Client: The target is a homeodomain-like protein from Gigaspora, possibly just one domain of it: MSTNSQNVKGPWSSDEDSLLLNSLEEILQSAQQNKKSPQISWTAVARKVQTRSSKQCRERYINHLDCTIKKGPLTEEEQNLIRRLLRKTTSYASIASKLPGRTPLQVKNFIYREKSKESERIKSQMSISNIVNSINR

The starting nanobody, numbered sequentially along the chain, is: QVQLVETGGGLVQAGGSLRLSCATSGFSIRLAGLGWYRQAPGKERELVASISLDRPPEYADSVKGRFTISRDNAKNTISLEMNSLKPDDTAVYYCNIKDPFRGGKENWGQGTQVTVSS

A model of the two together, with the target as the first chain:
Amino acid sequence: MSTNSQNVKGPWSSDEDSLLLNSLEEILQSAQQNKKSPQISWTAVARKVQTRSSKQCRERYINHLDCTIKKGPLTEEEQNLIRRLLRKTTSYASIASKLPGRTPLQVKNFIYREKSKESERIKSQMSISNIVNSINR
Amino acid sequence: QVQLVETGGGLVQAGGSLRLSCATSGFSIRLAGLGWYRQAPGKERELVASISLDRPPEYADSVKGRFTISRDNAKNTISLEMNSLKPDDTAVYYCNIKDPFRGGKENWGQGTQVTVSS
């Protein structure tokens, strides 16, 4: 008896990852054998995986299974580059294109952490200022 | 057994060009993370160029515009075209393959020496 639901949410299983990767390998191998440019149909990939949408399959590959992605924390140089690029654009994809091996998701997560840190710093300064103003009154 | 053999290194004058090649066997490179790294004496190994299935090739800032990574899936080879070479490019160059079916397990070649004289 199957309890599988279409478009499952939550963490990807190793079986789902294998289905995704095997589907991609088949597509690329077929294109090579037919001497055609490889074209990835994420709809075809999703049909093989069966539990995830085409969008979920593409996002799983580009953010997690693509082995050229750097997995560790951003270096200080990468962080400083993001800060400089934010003066020119708010596009995470545009920024990530200037950071080899980094995804728009990694850039987004860094920017949100920076905004959170600045918000807490401002709240702390405002709290101190309010105490000083209260004392001086 | 996965094997990677780099060729094409050598001695070249500044401003010259070299083409490195990495012959792979025992492994399909179609989905692999593919890269060239280099290590100069006394320095850490650094990424020079990488290429994947769904993103454009990526390069270290120091080589952008001068180096080009490419792949040939039918021949199971990875190449690095190096133009406008500088003495700072002197290093041992390594081919690297990351296997997505093995959680990104890395495979390294033995390396090929590139020496750029002024």

Consultant: All the structures and binding outcomes here are computed, not measured.

Client: What does G33H do in the binder's CDR1?

Consultant: Predicted binding is about the same. The glycine only grazes the target's C67 and T68, while the histidine finds no lasting contact and the binder adopts a different pose. The starting design remains the parent.

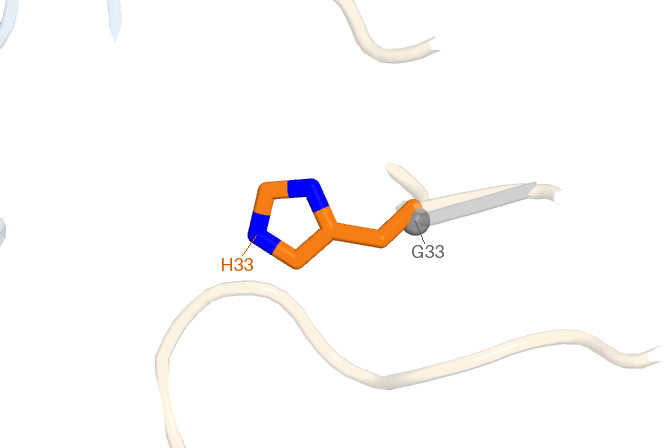
G33H, with the old binder laid onto the new pose and no target residue near enough to draw; close-ups show old side chains gray, new ones orange and target residues blue. Only one of the repeated predictions is pictured each time, with dashes for its possible hydrogen bonds; a bond that most other predictions lack is treated as absent in the text.

Client: And S50N, in CDR2?

Consultant: Predicted binding is stronger. Serine scarcely reaches T68, in a target loop, whereas asparagine rests against it. The slightly longer, still neutral side chain probably fills a gap beside this polar residue. This design becomes the parent.

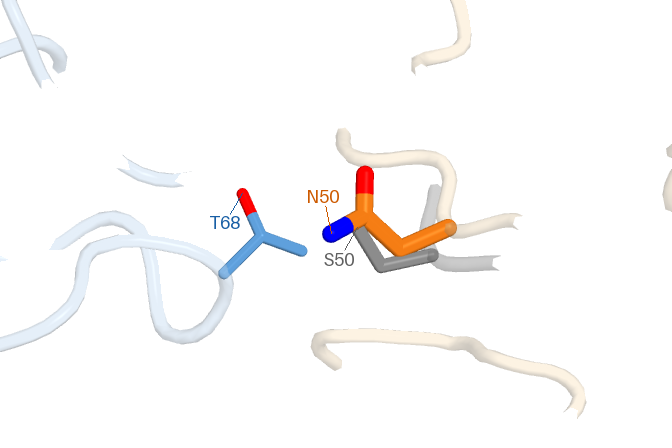
S50N beside target T68.

Client: What about S28K/R30K/F101L, across CDR1 and CDR3?

Consultant: Predicted affinity is much lower, and no reliable pose emerges. In the parent, binder S28 hydrogen-bonds to E25 on a target helix. Binder R30 forms a salt bridge with E25, lies along L28 and Q29, and hydrogen-bonds to Q32, while binder F101 covers L21. Lysine keeps arginine's charge but lacks its broad hydrogen-bonding head, which may matter, though no single change can be blamed.

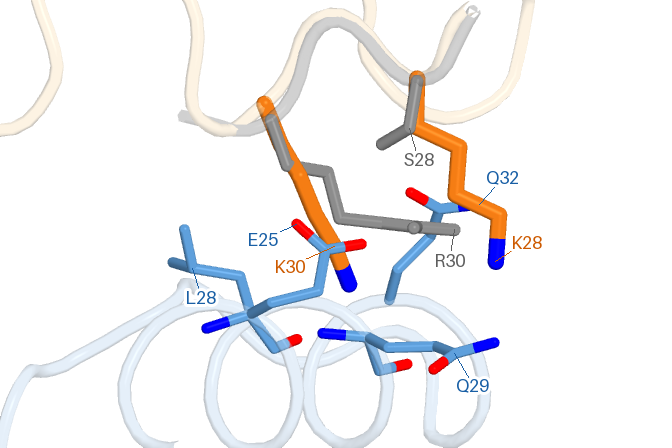
R30K and S28K laid onto the parent's pose, with target E25, L28, Q29 and Q32.

Client: How does L31Y fare in CDR1?

Consultant: It is computed to be very unfavorable, leaving no dependable pose. The leucine nestles among the target's L21, L24, E25 and L28, a largely hydrophobic helix face. Tyrosine's ring and hydroxyl are probably a poor fit for that space.

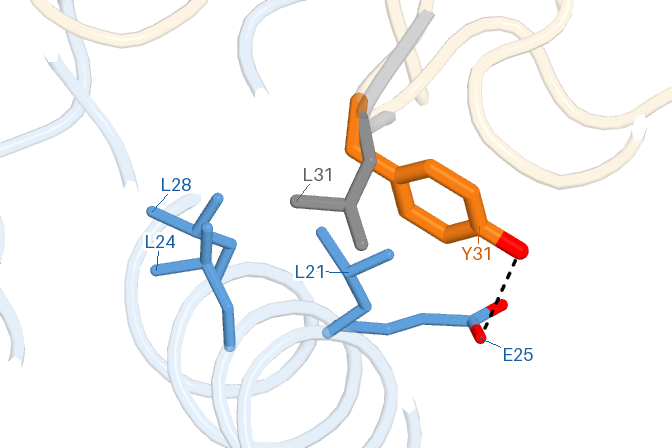
L31Y with target L21, L24, E25 and L28.

Client: What happens with G104Y in CDR3?

Consultant: It is expected to reduce affinity sharply. The glycine just brushes target C67; the tyrosine holds no steady contact, and the binder sits differently. So slight a contact doesn't explain the loss, but the loop may need glycine's flexibility or small size.

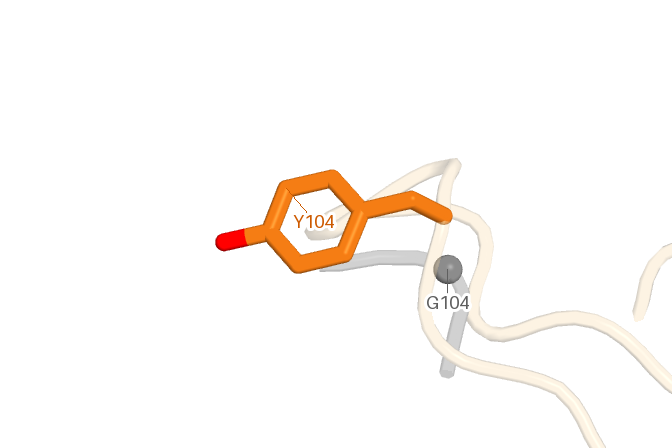
G104Y, with the old binder laid onto the new pose and no target residue near enough to draw.

Client: And R30G in CDR1?

Consultant: Predicted binding is weaker. Glycine gives up the salt bridge to target E25, the hydrogen bond to Q32 and the packing along that helix, leaving a faint touch on L28. Hydrogen bonds from binder S28 to E25 and from binder R55 to the T68 backbone also disappear, so the arginine seems to steady the wider interface.

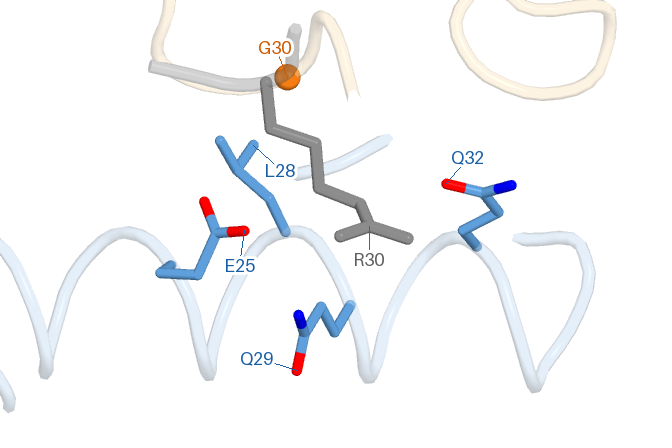
R30G with target E25, L28, Q29 and Q32.

Client: What of S28D/S52R/L53F, in CDR1 and CDR2?

Consultant: Together they lower predicted affinity. The pose shifts, and binder D28 lies against target L28, without serine's hydrogen bond to E25. Binder R52 trades serine's bond to D66 for one to the target's R102 backbone. Binder F53 keeps I40 and Y61 but leaves L24 and L28 for W42 and I62. Binder R30 also loses its E25 salt bridge, so the new contacts apparently fail to repay what CDR1 gives up.

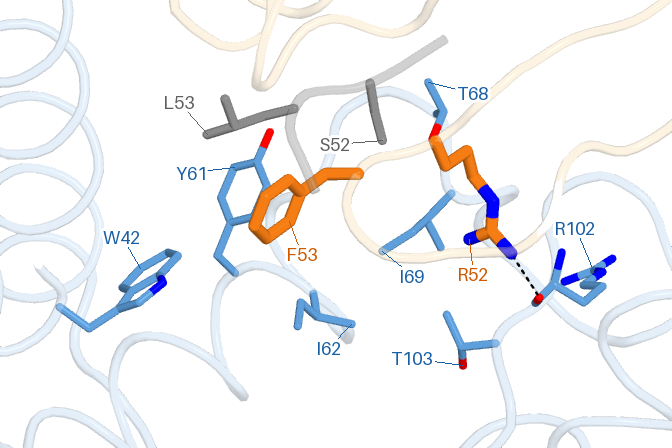
L53F and S52R with target W42, Y61, I62, T68, I69, R102 and T103.

Client: How about N50D in CDR2?

Consultant: That change is computed to be unfavorable. Asparagine's packing against target T68 is gone, aspartate finds no stable partner, and the pose changes. The two are nearly the same size, so the likely cause is the negative charge or the loss of the amide's hydrogen-bond donor.

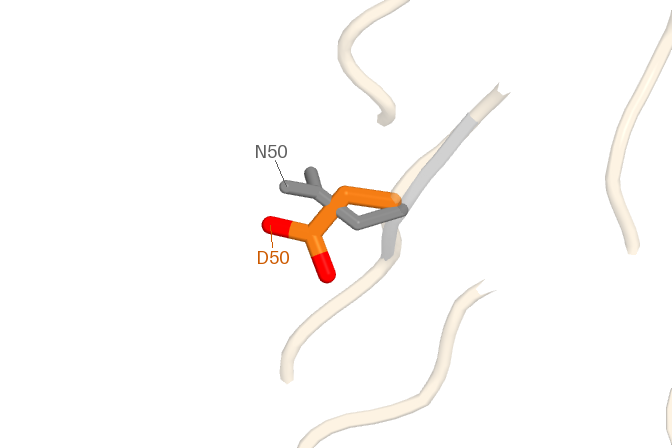
N50D, with the old binder laid onto the new pose and no target residue near enough to draw.

Client: What does D54L do in the same loop?

Consultant: It is expected to enhance affinity. In the parent, the aspartate forms a salt bridge with target R58 and lies against Y61 and I62. Leucine forfeits the bridge but keeps both neighbors and adds W42. A nonpolar side chain plausibly suits this aromatic, oily patch better, even though binder L53 loses L24 and binder R55 loses its bonds to D66 and T68. This is the new parent.

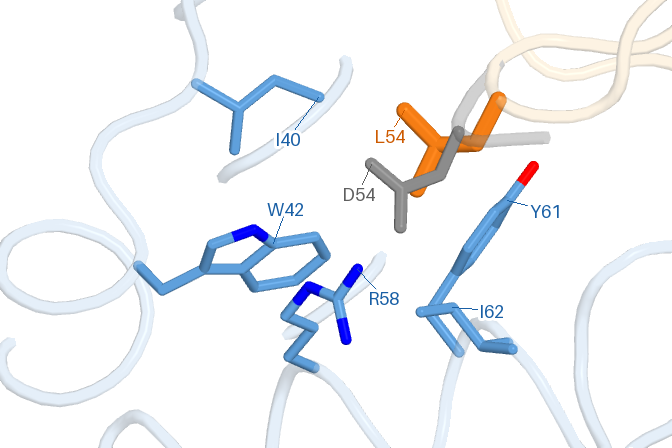
D54L with target I40, W42, R58, Y61 and I62.

Client: And S52Y, also in CDR2?

Consultant: Predicted affinity is lower. Tyrosine still lies against target T68 but lacks serine's hydrogen bond to D66. Nearby, binder N50 comes off T68, L54 comes off W42, and E58 loses its bond to the target's G101 backbone. That suggests the ring pushes CDR2 out of place.

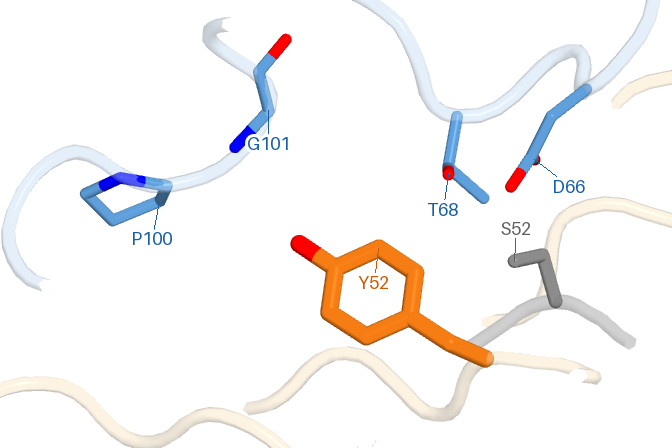
S52Y with target D66, T68, P100 and G101.

Client: What about S52G/E58R/R102A, in CDR2 and CDR3?

Consultant: Predicted binding is stronger. Binder G52 drops the D66 hydrogen bond and only skims T68. Binder R58 keeps glutamate's packing on target P100, loses its bond to G101, and lies against K70 despite their like charges. Binder position 102 has no steady contact before or after.

Although binder L54 leaves W42, binder R55 regains its D66 salt bridge and hydrogen-bonds to the backbones of target I62 and R102. Glycine may make room for that, but the changes aren't tested separately. All three carry forward into the parent.

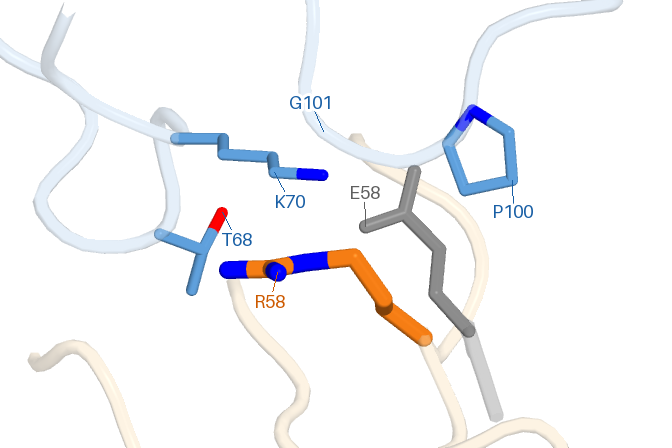
E58R with target T68, K70, P100 and G101.

Client: How does F101M do in CDR3?

Consultant: Predicted affinity is essentially unchanged. Methionine covers target L21 and N22 as phenylalanine does, so an aromatic ring seems unnecessary there. The parent keeps F101.

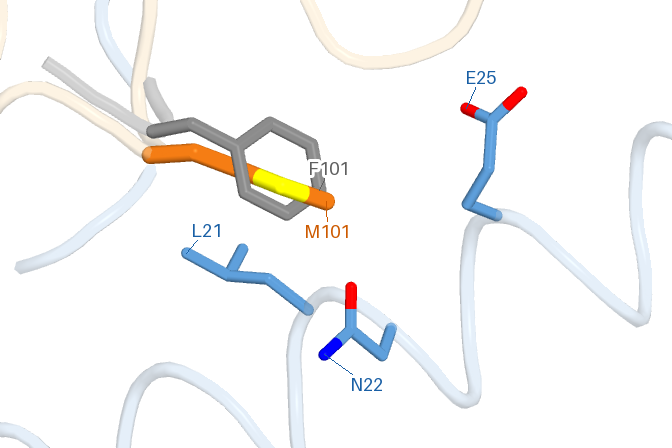
F101M with target L21, N22 and E25.

Client: And F101H?

Consultant: It is computed to be roughly neutral. Histidine stays on target L21 but lets go of N22. The site apparently accepts a more polar side chain of comparable bulk, and the parent stays as it is.

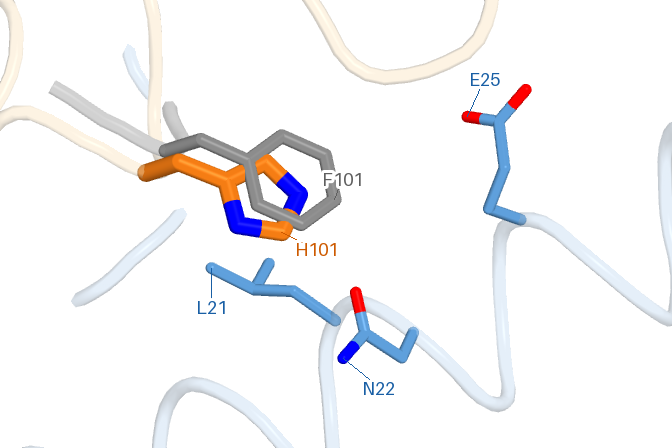
F101H with target L21, N22 and E25.

Client: What happens with S28K/L31K/K98R, in CDR1 and CDR3?

Consultant: Predicted binding is far weaker. Binder K28 loses serine's hydrogen bond to target E25. Binder K31 keeps L21, bonds to N22 and forms a salt bridge with E25, but abandons L24 and L28. Binder R98 stays on C67 and adds a bond to the I69 backbone. Elsewhere, binder R30 slips off L28. The new polar bonds probably can't replace the hydrophobic fit, though the blame may be shared.

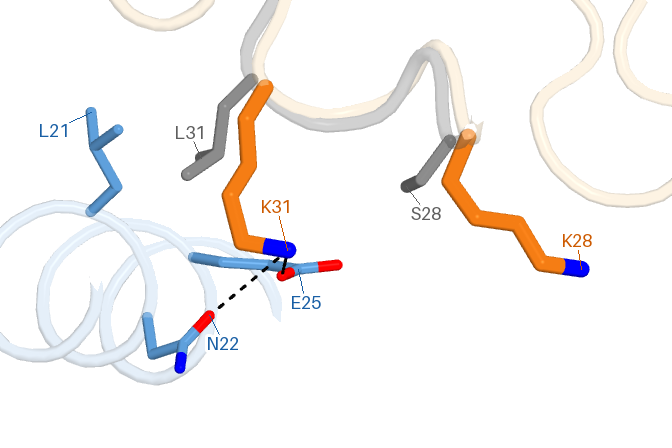
L31K and S28K with target L21, N22 and E25, the old binder laid onto the new pose.

Client: What of G52Y/K98I/F101A, in CDR2 and CDR3?

Consultant: The combination is expected to reduce affinity greatly. Binder Y52 presses on target C67 and T68, I98 keeps lysine's contact with C67, and A101 only grazes D17, S18 and L21. The pose shifts, costing binder S28 its E25 bond and R30 its packing on L28 and Q29. Tyrosine at 52 is already unfavorable alone in an earlier parent, and reduced cover on L21 may add to the damage.

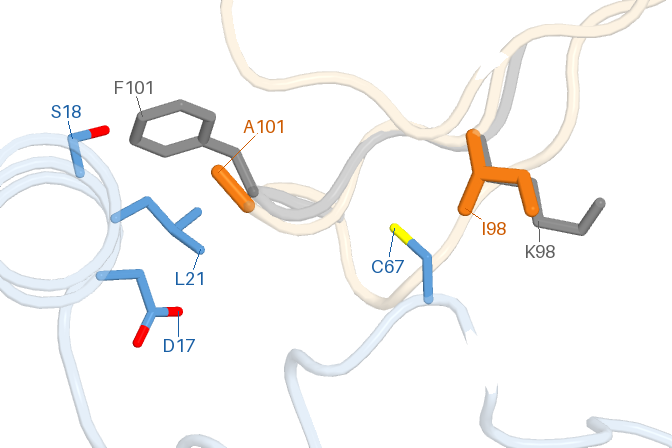
F101A and K98I with target D17, S18, L21 and C67, the old binder laid onto the new pose.

Client: And S28E/G52E/R55G, in CDR1 and CDR2?

Consultant: Predicted affinity is much lower, with no trustworthy pose. Judging from the parent, the glutamates would bring negative charge near the target's E25 and D66. Glycine at 55 removes the side chain that pairs with D66 and reaches the backbones of target I62 and R102. Any of these could contribute.

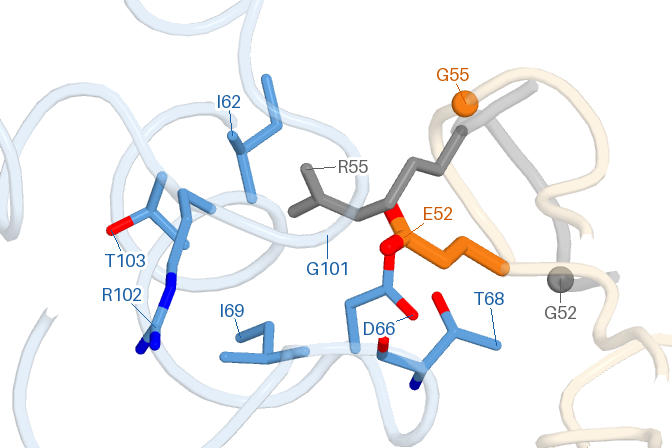
R55G and G52E laid onto the parent's pose, with target I62, D66, T68, I69, G101, R102 and T103.

Client: Which design comes out best overall?

Consultant: The one carrying S50N/S52G/D54L/E58R/R102A. Its predicted binding is far stronger than the starting design's, and its interface is modelled with confidence.

Its sequence is: QVQLVETGGGLVQAGGSLRLSCATSGFSIRLAGLGWYRQAPGKERELVANIGLLRPPRYADSVKGRFTISRDNAKNTISLEMNSLKPDDTAVYYCNIKDPFAGGKENWGQGTQVTVSS

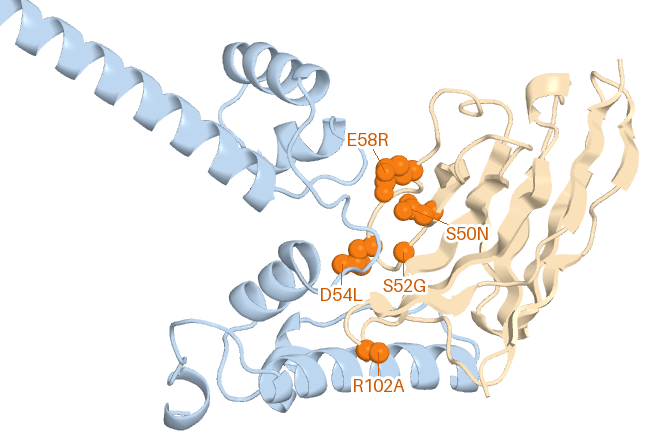
The final complex, with the target pale blue, the binder pale orange and side chains that differ from the start as orange spheres.

Client: So what does this target want from a binder?

Consultant: On the target helix running through L21 to Q32, the predictions favor keeping CDR1 as it starts: leucine at 31 for the hydrophobic face, and arginine at 30 for E25 and Q32. Serine at 28 also bonds to E25, though it is never changed alone. In CDR3, binder position 101 can cover L21 with phenylalanine, methionine or histidine, while binder K98 and P100 rest on C67.

In CDR2, they favor leucines at 53 and 54 against the patch around target Y61, a neutral asparagine at 50 against T68, and a small residue at 52. Arginine at 55 pairs with target D66 and nearby backbone, and arginine at 58 is at least tolerated, though neither is tested alone.

They disfavor tyrosine at binder positions 31, 52 and 104, aspartate at 50, and glycine at 30. Combinations that put charge at 28 also fare poorly. Throughout, new contacts tend not to pay when they disturb CDR1's grip on the target helix.